# Mutations in a nanobody designed against a phage transglycosylase SLT domain-containing protein

The target is a transglycosylase SLT domain-containing protein from an uncultured Caudovirales phage.

Target sequence: MVVSIVTSLFTQAINPTPAIPELVIYKERPPLMQVDHKELARELLSKKDFKCFSYVMSKESAWKNKKNPHSSAAGVGQLLDSTYENLGMKRSKSEVAQTIAALAYIGRKYGNGGACAAALHFRKFNWY

Starting nanobody (VHH), numbered sequentially along the chain: EVQLVESGGGLVQAGGSLRLSCVASGITLSDSFLAWYRQPPGNERDWVATIVGSYTVYADSVKGRFTVSRDNAKNTLYLQMNSLEPEDTATYYCWDARTMIWGQGTLVTVSS

Modelled complex:
């Protein structure tokens, strides 16, 4: 049985999708192997939330650790230095950590609306 | 309400080991994105490790020395820290992405 975890990142109690334990097929990885940060986000988020989050990350950075030449915006989420300060998080070269920070920022700013509220805002204003 | 409670910190000599625990209530760990962060004195919280589903990911500075694991029956996240170095001295926090809740932290001090 495939275990599906339905996660609301930022304000909701989430029930897992049903009926998990007996024939669980996980993609198991040794602790030392790196996993692609995009695939990590895909595993964390519902299909809908991932599409919305991926839209924003694709537009901001093409999912890459990218520096904006005109501001402190940098990384997968193109977050500002002031955003990291407000989150209480240290800026990291790790694209996984950058993805975590982007998720934290979206949660703080958009609450229940989550990644799809961020995507909608991006479509209208070209920032999130 | 959601709570995360870290424990297992203490004083250890360089080269030693500790296991930290993070007991969660108000959330189900199998459904959660959980991370370990550490805050050295006078610094910001720095990312250490993440577990999502069956995936684990580590910061370069701790790869091969630290292992994160989860016990869903106990709703507990673990951080096994081996080959500790003085640079690992920090308050260690667990963090939940859904609620953005931090635990209170557990202090790890590594003496040379």
């Amino acid at each position: 049985m495939v275990v599906s975890i339905v996660t609301s990142l930022f304000t909701q109690a989430i029930n897992p999708t049903p009926a998990i334990p007996e024939l669980v097929i996980y993609k198991e990885r040794p602790p030392l192997m790196q996993v692609d940060h995009k695939e990590l986000a895909r595993e964390l988020l519902s299909k809908k939330d991932f599409k919305c989050f991926s839209y924003v990350m694709s537009k901001e950075s093409a999912w890459k650790n990218k520096k904006n030449p005109h501001s402190s915006a940098a990384g997968v989420g193109q977050l500002l230095d002031s955003t990291y300060e407000n989150l209480g998080m240290k800026r990291s070269k790790s694209e996984v950590a950058q993805t975590i920070a982007a998720l934290a920022y979206i949660g703080r700013k958009y609450g229940n609306g989550g990644a799809c509220a961020a995507a909608l805002h991006f479509r209208k204003f070209n920032w999130y | 309400e959601v709570q995360l409670v870290e424990s297992g910190g203490g004083l250890v000599q360089a080269g030693g080991s500790l296991r930290l625990s993070c007991v969660a209530s108000g959330i189900t760990l199998s459904d959660s994105f959980l991370a370990w962060y550490r805050q050295p004195p006078g610094n910001e919280r720095d990312w250490v490790a993440t577990i999502v589903g069956s995936y684990t990911v580590y910061a370069d500075s701790v790869k091969g020395r630290f292992t994160v694991s989860r016990d869903n029956a106990k709703n507990t996240l673990y951080l096994q820290m081996n080959s500790l170095e003085p640079e690992d001295t920090a308050t260690y926090y667990c963090w939940d992405a859904r609620t953005m809740i931090w635990g209170q932290g557990t202090l790890v001090t590594v003496s040379s």

All structures and outcomes described here come from computational prediction rather than measurement.

1. The CDR2 mutations S54D and Y55S together leave predicted binding about the same. Binder Tyr55 lies against target Val35 and Glu43, whereas the smaller serine keeps only Val35. Position 54 stays peripheral, grazing target Arg29 as serine and Met33 as aspartate. The binder also shifts, and its Trp47 leaves target Ile100. Either the lost contacts matter little here or the two mutations offset each other. The starting sequence remains the working design.

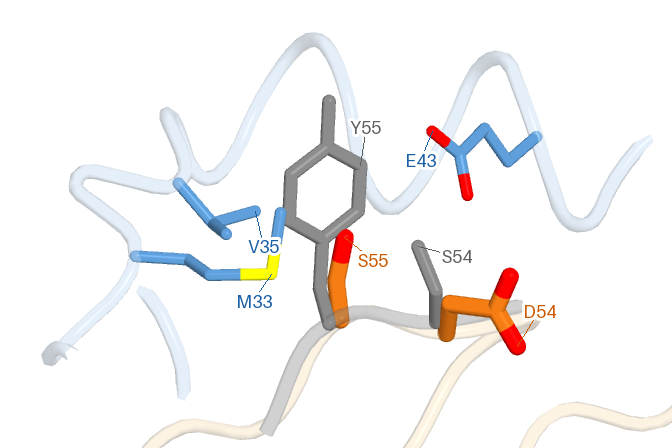
Y55S and S54D near target Met33, Val35 and Glu43, with the old binder laid onto the new pose; old side chains are gray, new ones orange and target residues blue. Dashes in these pictures mark polar contacts in a single prediction; the text goes by what most predictions agree on, which may be fewer bonds.

2. The binder bearing F33E is predicted to engage the target far less tightly than the working design does. Phe33, in CDR1, rests on the helical target residues Leu44 and Ile100, and with glutamate in its place the binder cannot be positioned reliably. The likely cause is the exchange of an aromatic ring for a charge that is costly to bury against aliphatic side chains. Phe33 is kept.

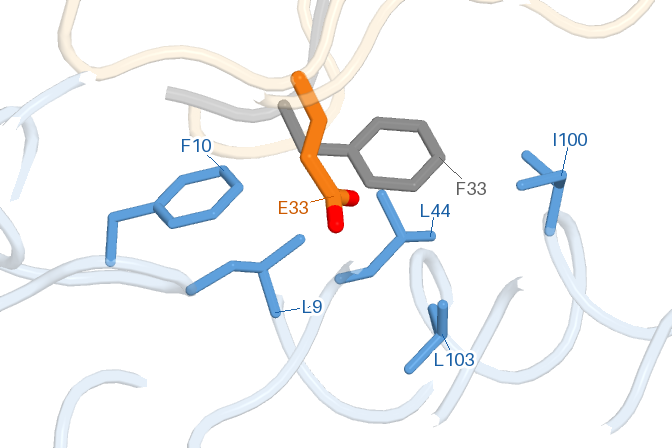
F33E with target Leu9, Phe10, Leu44, Ile100 and Leu103.

3. Carrying T56L and R98W, the binder is impaired in modelled binding relative to the working design. In CDR3, Arg98 contacts target Thr7, while the tryptophan lies on target Leu44 and Leu45 in an altered pose. CDR2 position 56 only skims the region around target Met33, before and after. The new hydrophobic contacts do not translate into a gain, and the loss cannot be assigned to either mutation. Both are dropped.

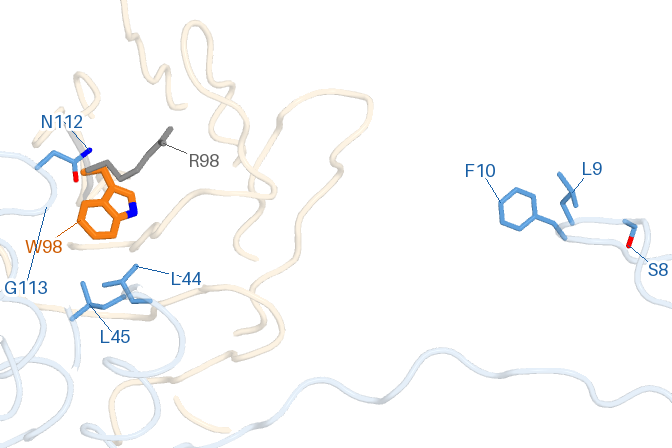
R98W among target residues including Leu9, Phe10, Leu44 and Leu45.

4. Per the model, binding after S54E moves sharply upward relative to the working design. Binder Ser54 makes marginal contact with target Arg29, and Glu54 makes equally marginal contact with target Leu32 and Met33. These contacts do not explain so large a gain. The binder settles differently on the target, so the longer, charged side chain may act indirectly through the placement of CDR2. S54E enters the working design.

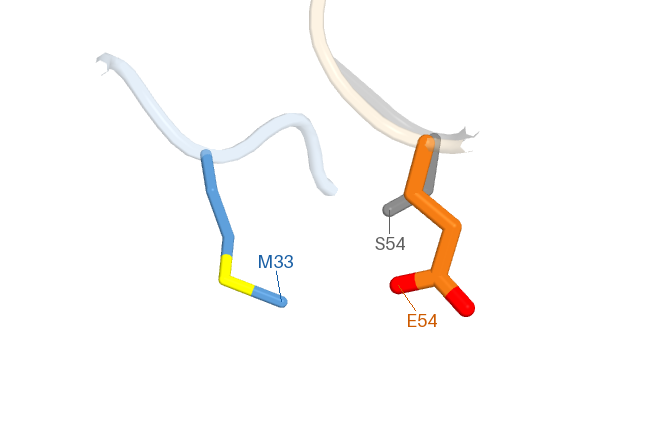
S54E beside target Met33, with the old binder superimposed on the new pose.

5. For the variant with Y55F and T56L, the computed verdict is an impaired binder. Binder Tyr55 now contacts target Met33, Val35 and Glu43; phenylalanine, lacking the hydroxyl, keeps the last two and trades Met33 for Leu40. Binder position 56 goes from brushing target Leu32 to resting on Tyr26. Binder Thr50 and Val52 also gain target Ile100 and Leu44, respectively. The added packing does not account for the decline, though the removal of two hydroxyls from CDR2 may contribute. Neither mutation is retained.

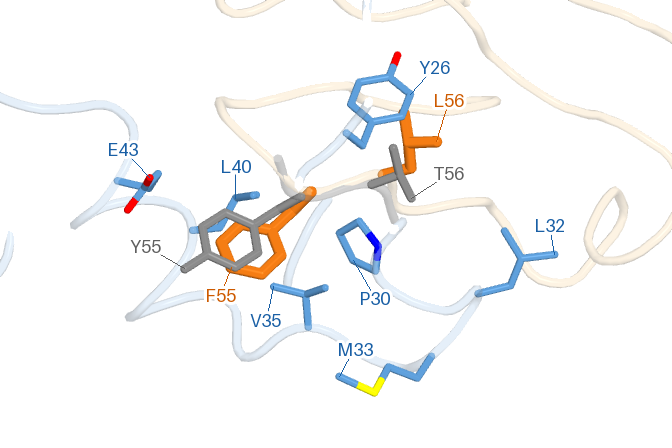
Y55F and T56L with target residues including Tyr26, Met33, Val35, Leu40 and Glu43.

6. The predicted consequence of F33I is greatly weakened binding. Where binder Phe33 sits against target Leu44 and Ile100, the isoleucine variant yields no dependable arrangement of the complex. Since both a charged and a nonpolar replacement fare badly, hydrophobicity alone seems insufficient here. The flat ring probably offers a reach and shape that a shorter, β-branched side chain cannot. The working design is unchanged.

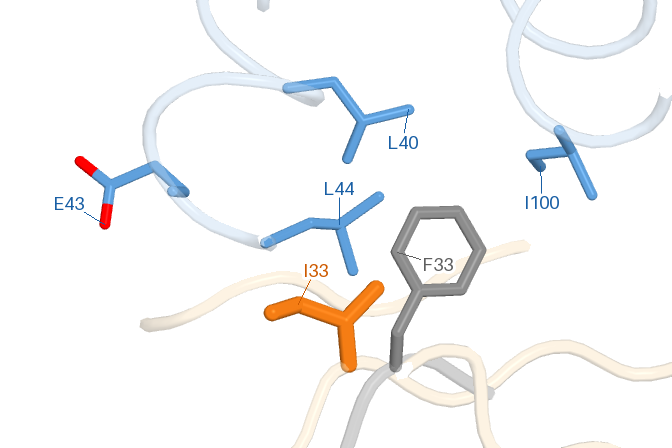
F33I with target Leu40, Glu43, Leu44 and Ile100.

7. The binder bearing V52L and Y55L is expected to engage the target much less tightly than the working design does. Binder Val52 contacts target Leu40 and Glu43, and Tyr55 covers the adjoining Met33, Val35 and Glu43. The variant's position is too uncertain for its contacts to be read. Two leucines may fit this junction of target loop and helix poorly, but this step does not separate their effects. Both are discarded.

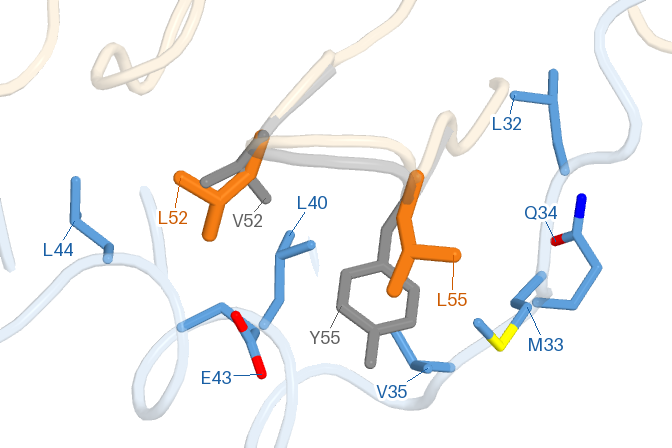
V52L and Y55L laid onto the earlier design's pose, near target Met33, Val35, Leu40, Glu43 and Leu44.

8. Carrying E54T, the binder is severely impaired in predicted binding compared with the working design. Binder Glu54 only grazes target Leu32 and Met33, and threonine makes no consistent contact. As in step 4, the effect is much larger than the contacts suggest. In this sequence context glutamate outperforms both small hydroxyl residues, possibly through its charge or an influence on the loop. Glu54 stays in the working design.

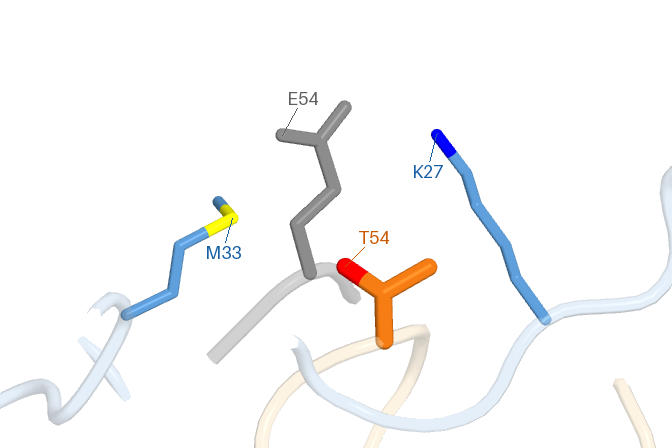
E54T with target Lys27 and Met33.

9. After Y55L, modelled binding moves steeply downward. Binder Tyr55 spans target Met33, Val35 and Glu43, whereas leucine keeps Met33, picks up Leu40 and loses the other two. This mutation alone is thus enough for a large loss like that in step 7. The patch combines nonpolar residues with an acid, and a purely aliphatic side chain may suit it less well than a longer one with a polar tip. Serine is tolerated alongside S54D in step 1, however, so any need for length appears to depend on context. Y55L is not adopted.

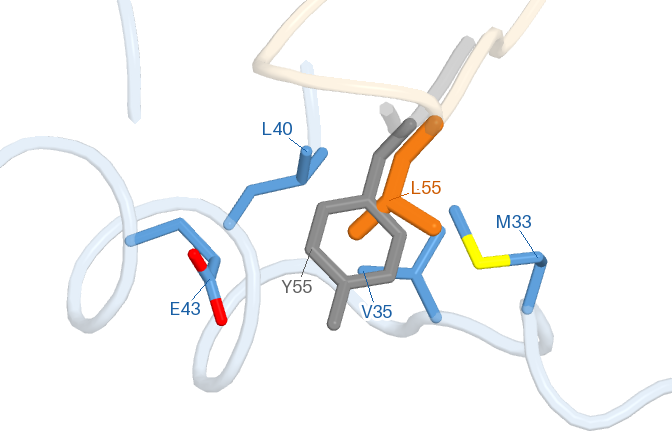
Y55L with target Met33, Val35, Leu40 and Glu43.

10. The variant with F33W and Y55S is judged by the model a greatly impaired binder. Trp33 keeps the phenylalanine's contacts with target Leu44 and Ile100 and adds Leu40, Ala41, Thr99 and Leu103, while Ser55 retains only target Val35. Binder Tyr37 and Trp95 lose target Met89, and binder Trp47 loses Ile100, although binder Glu44 and Thr50 gain Met89 and Val96, respectively. The bulkier ring may disturb neighbouring packing, but removal of the tyrosine could equally be responsible. The pair is set aside.

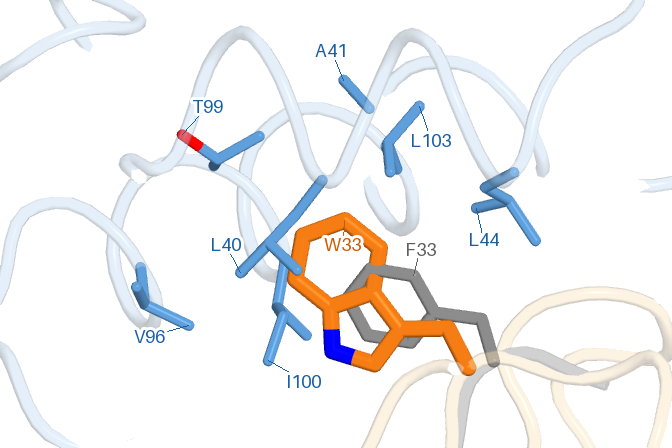
F33W among target Leu40, Ala41, Leu44, Val96, Thr99, Ile100 and Leu103.

11. The computed consequence of D31N is essentially preserved binding. Neither aspartate nor asparagine at this CDR1 position makes lasting contact with the target. Removing a charge while keeping nearly the same shape plausibly matters little at a site outside the interface. The working design keeps Asp31.

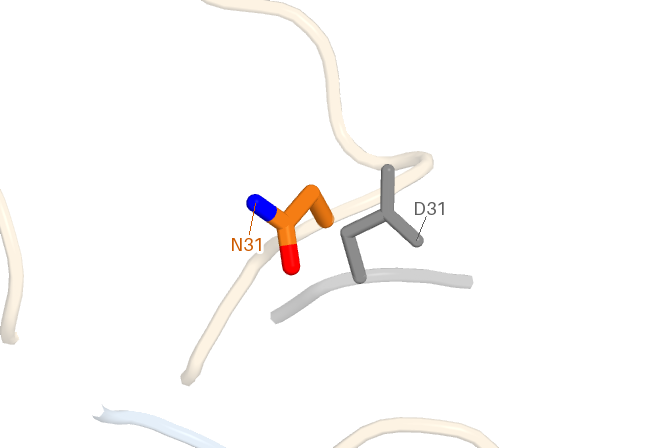
D31N, with no target residue near enough to be drawn.

12. With T56D and M100I, the binder is predicted to hold the target far less tightly than the working design does. In CDR3, Ile100 meets the same target residues as Met100, namely Ala104, Gly107 and Arg108. Binder position 56 remains at the rim, near target Leu32 before and Met33 after. Binder Val52 and Tyr58 gain target Leu44 and Leu32, respectively, while binder Tyr37 loses Met89. These changes offer no clear explanation; either the extra CDR2 charge or the exchange of flexible methionine for a branched residue could be unfavourable. Neither is carried forward.

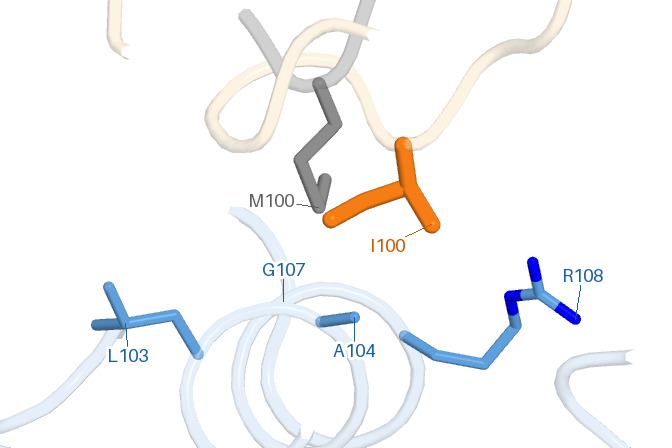
M100I with target Leu103, Ala104, Gly107 and Arg108.

13. Carrying V52I, Y55R and A97L, the binder is improved in predicted binding over the working design. In CDR3, Ala97 scarcely reaches target Leu44, whereas leucine lies against both Leu44 and Ile100. In CDR2, Ile52 keeps target Leu40 but gives up Glu43, and Arg55 only skims target Met33 and Val35, where tyrosine is well seated. Contact with target Ile100 also passes from binder Trp47 to Thr50. Better filling of the hydrophobic helical surface by Leu97 is a plausible contribution, but no variant isolates it. All three mutations join the working design.

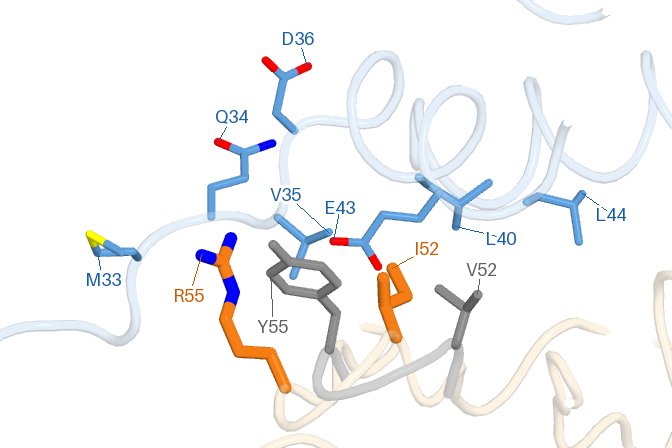
Y55R and V52I with target residues including Met33, Val35, Asp36, Leu40 and Glu43.

14. Per the model, binding after E54T moves neither appreciably up nor down from the new working design. Neither Glu54 nor Thr54 holds a contact with the target, although the pose changes and binder Val57 leaves target Val96. The same mutation is very costly in step 8, so the mutations of step 13 appear to have relieved the dependence on glutamate. The working design is left as it is.

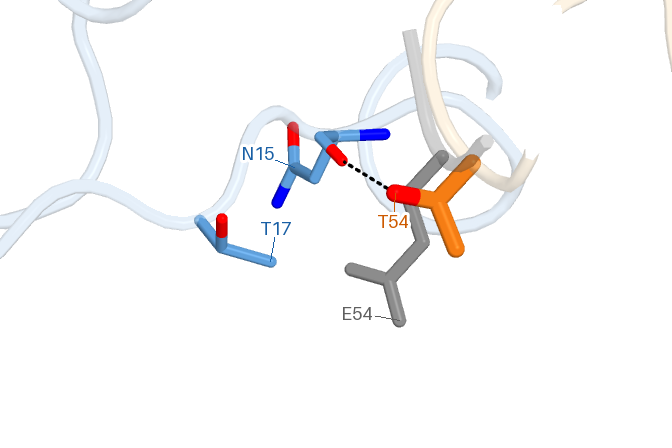
E54T near target Asn15 and Thr17, with the old binder superimposed on the new pose.

15. For the R98I variant, the predicted verdict is an impaired binder. Binder Arg98 now leans on target Leu44, and isoleucine does the same, so the contacts leave the loss unexplained. Arginine offers length, positive charge and hydrogen-bond donors, any of which might be useful near the acidic target Glu43. That reading is also compatible with the decline in step 3, where tryptophan occupies this position. Arg98 is retained.

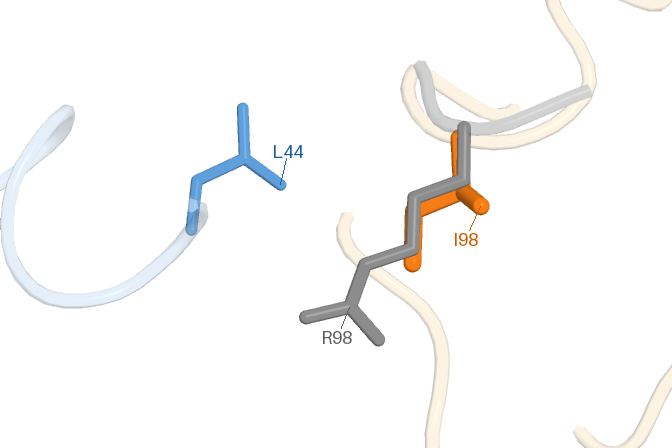
R98I beside target Leu44, with the old binder laid onto the new pose.

16. The modelled consequence of E54T with W95I is strengthened binding. In CDR3, Trp95 contacts target Met89, Ile100 and Ala104, whereas isoleucine has no persistent target partner. Binder position 54 goes from no contact to a light touch on target Met33. Binder Met100 gains target Leu103 and loses Gly107, and binder Thr50 loses target Ile100. Because E54T alone is neutral in step 14, the gain points to W95I, at least in the presence of Thr54. Removing the bulky indole may let the surrounding surfaces fit together better. Both mutations enter the working design.

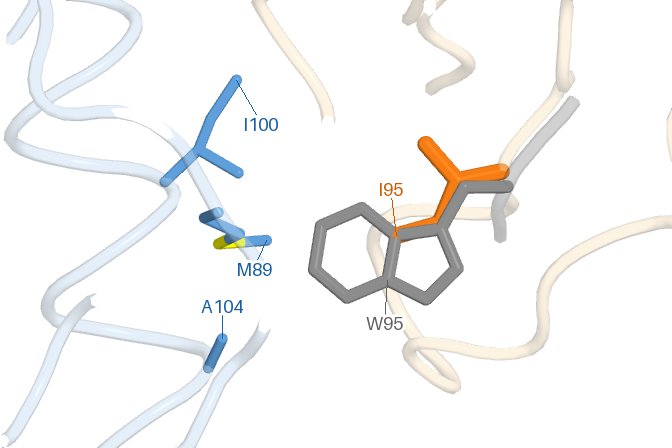
W95I with target Met89, Ile100 and Ala104.

17. The binder bearing F33L and M100L is computed to engage the target less tightly than the working design does. Binder Phe33 now lies on target Glu43 and Leu44, and leucine keeps both partners. Binder Leu100 keeps target Ala104 but lacks the methionine's contact with Leu103. Both mutations preserve hydrophobic character while shortening reach, so either could loosen the fit against the target helices. Neither is kept.

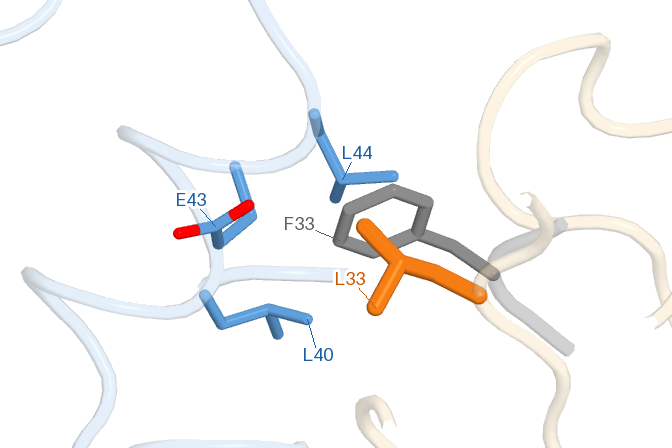
F33L with target Leu40, Glu43 and Leu44.

18. Carrying F33L, G53K and R55L, the binder is impaired in expected binding relative to the working design. Leu33 again keeps target Glu43 and Leu44. Binder Arg55, which by now lies along target Met33 and Val35 and forms a salt bridge with Glu43, gives way to a leucine that contacts target Arg29 instead. Lys53 forms salt bridges with target Glu39 and Glu43, where glycine has no regular partner. The binder shifts, and its Thr50 replaces Val57 against target Val96. The new ion pairs apparently do not compensate for the other changes, and all three mutations are dropped.

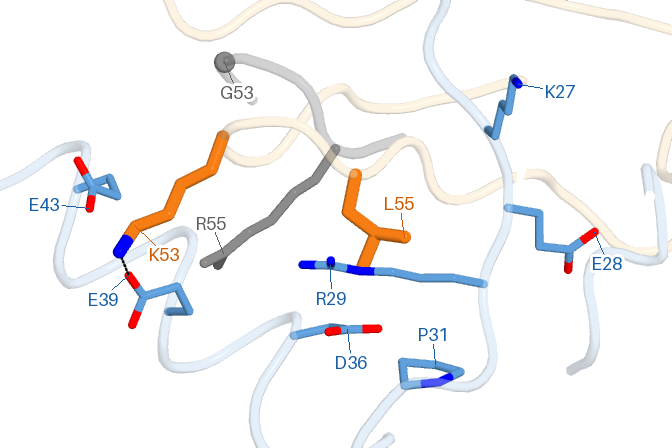
R55L and G53K near target residues including Arg29, Glu39 and Glu43, with the old binder laid onto the new pose.

19. After F33L and R98D, predicted binding falls far below that of the working design. Binder Phe33 rests on target Glu43 and Leu44, and Arg98 donates a hydrogen bond to the backbone of Glu43; the variant cannot be placed with confidence. Aspartate cannot donate that bond and may be repelled by the target glutamate. This could explain a larger loss than in the other steps containing F33L, although neither mutation is tested alone. Both are rejected.

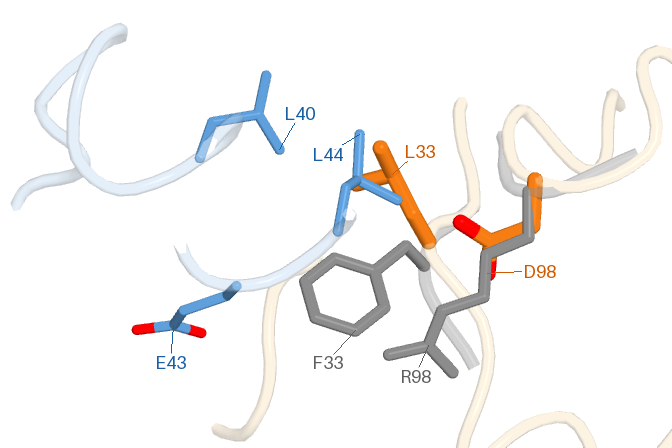
F33L and R98D laid onto the earlier design's pose, with target Leu40, Glu43 and Leu44.

The best design overall is the working design from step 16, which differs from the start by V52I, S54T, Y55R, W95I and A97L. Its predicted binding is far better than that of the starting nanobody, and its interface is modelled with confidence.

Final sequence: EVQLVESGGGLVQAGGSLRLSCVASGITLSDSFLAWYRQPPGNERDWVATIIGTRTVYADSVKGRFTVSRDNAKNTLYLQMNSLEPEDTATYYCIDLRTMIWGQGTLVTVSS

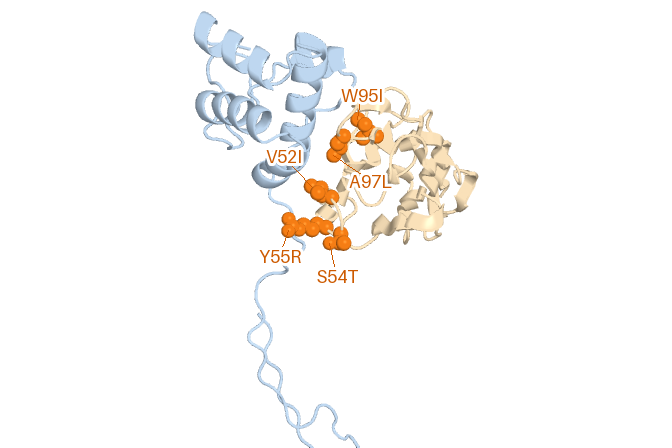
The final complex, with the target in pale blue, the binder in pale orange and side chains that differ from the start as orange spheres.

The predictions favor a binder that covers the target's hydrophobic helical surface and makes polar contacts at its edges. Binder position 33 is best served by phenylalanine, against target Glu43 and Leu44. The favored aliphatic side chains are Leu97 on target Leu44 and Ile100, Ile52 on target Val35 and Leu40, and a flexible Met100 on target Leu103 and Ala104. Long side chains with polar tips suit the surroundings of target Glu43: binder Arg55 pairs with its carboxylate while lying across target Met33 and Val35, and binder Arg98 hydrogen-bonds to its backbone. The gain from Ile52, Arg55 and Leu97 is established only as a group.

The framework also carries much of the modelled interface, though no step mutates it. Binder Glu44, Arg45 and Trp102 meet the target stretch from Leu87 to Lys90, with Arg45 hydrogen-bonding to its backbone. Binder Asp46 and Asp60 form salt bridges with target Lys90 and Lys93, respectively, and Trp47 covers target Ser94, Val96 and Ala97, joined on Val96 by CDR2 Val57.

In the final context, the predictions favor isoleucine over tryptophan at binder position 95 and accept threonine at 54, although glutamate is strongly preferred there before the mutations of step 13. They disfavor replacing Phe33, placing leucine at 55, and exchanging Arg98 for a hydrophobic or acidic residue. Variants that alter Thr56 or Met100 also fare worse, always in combination with another mutation. Added bulk or additional contacts alone are a poor guide to predicted binding against this target.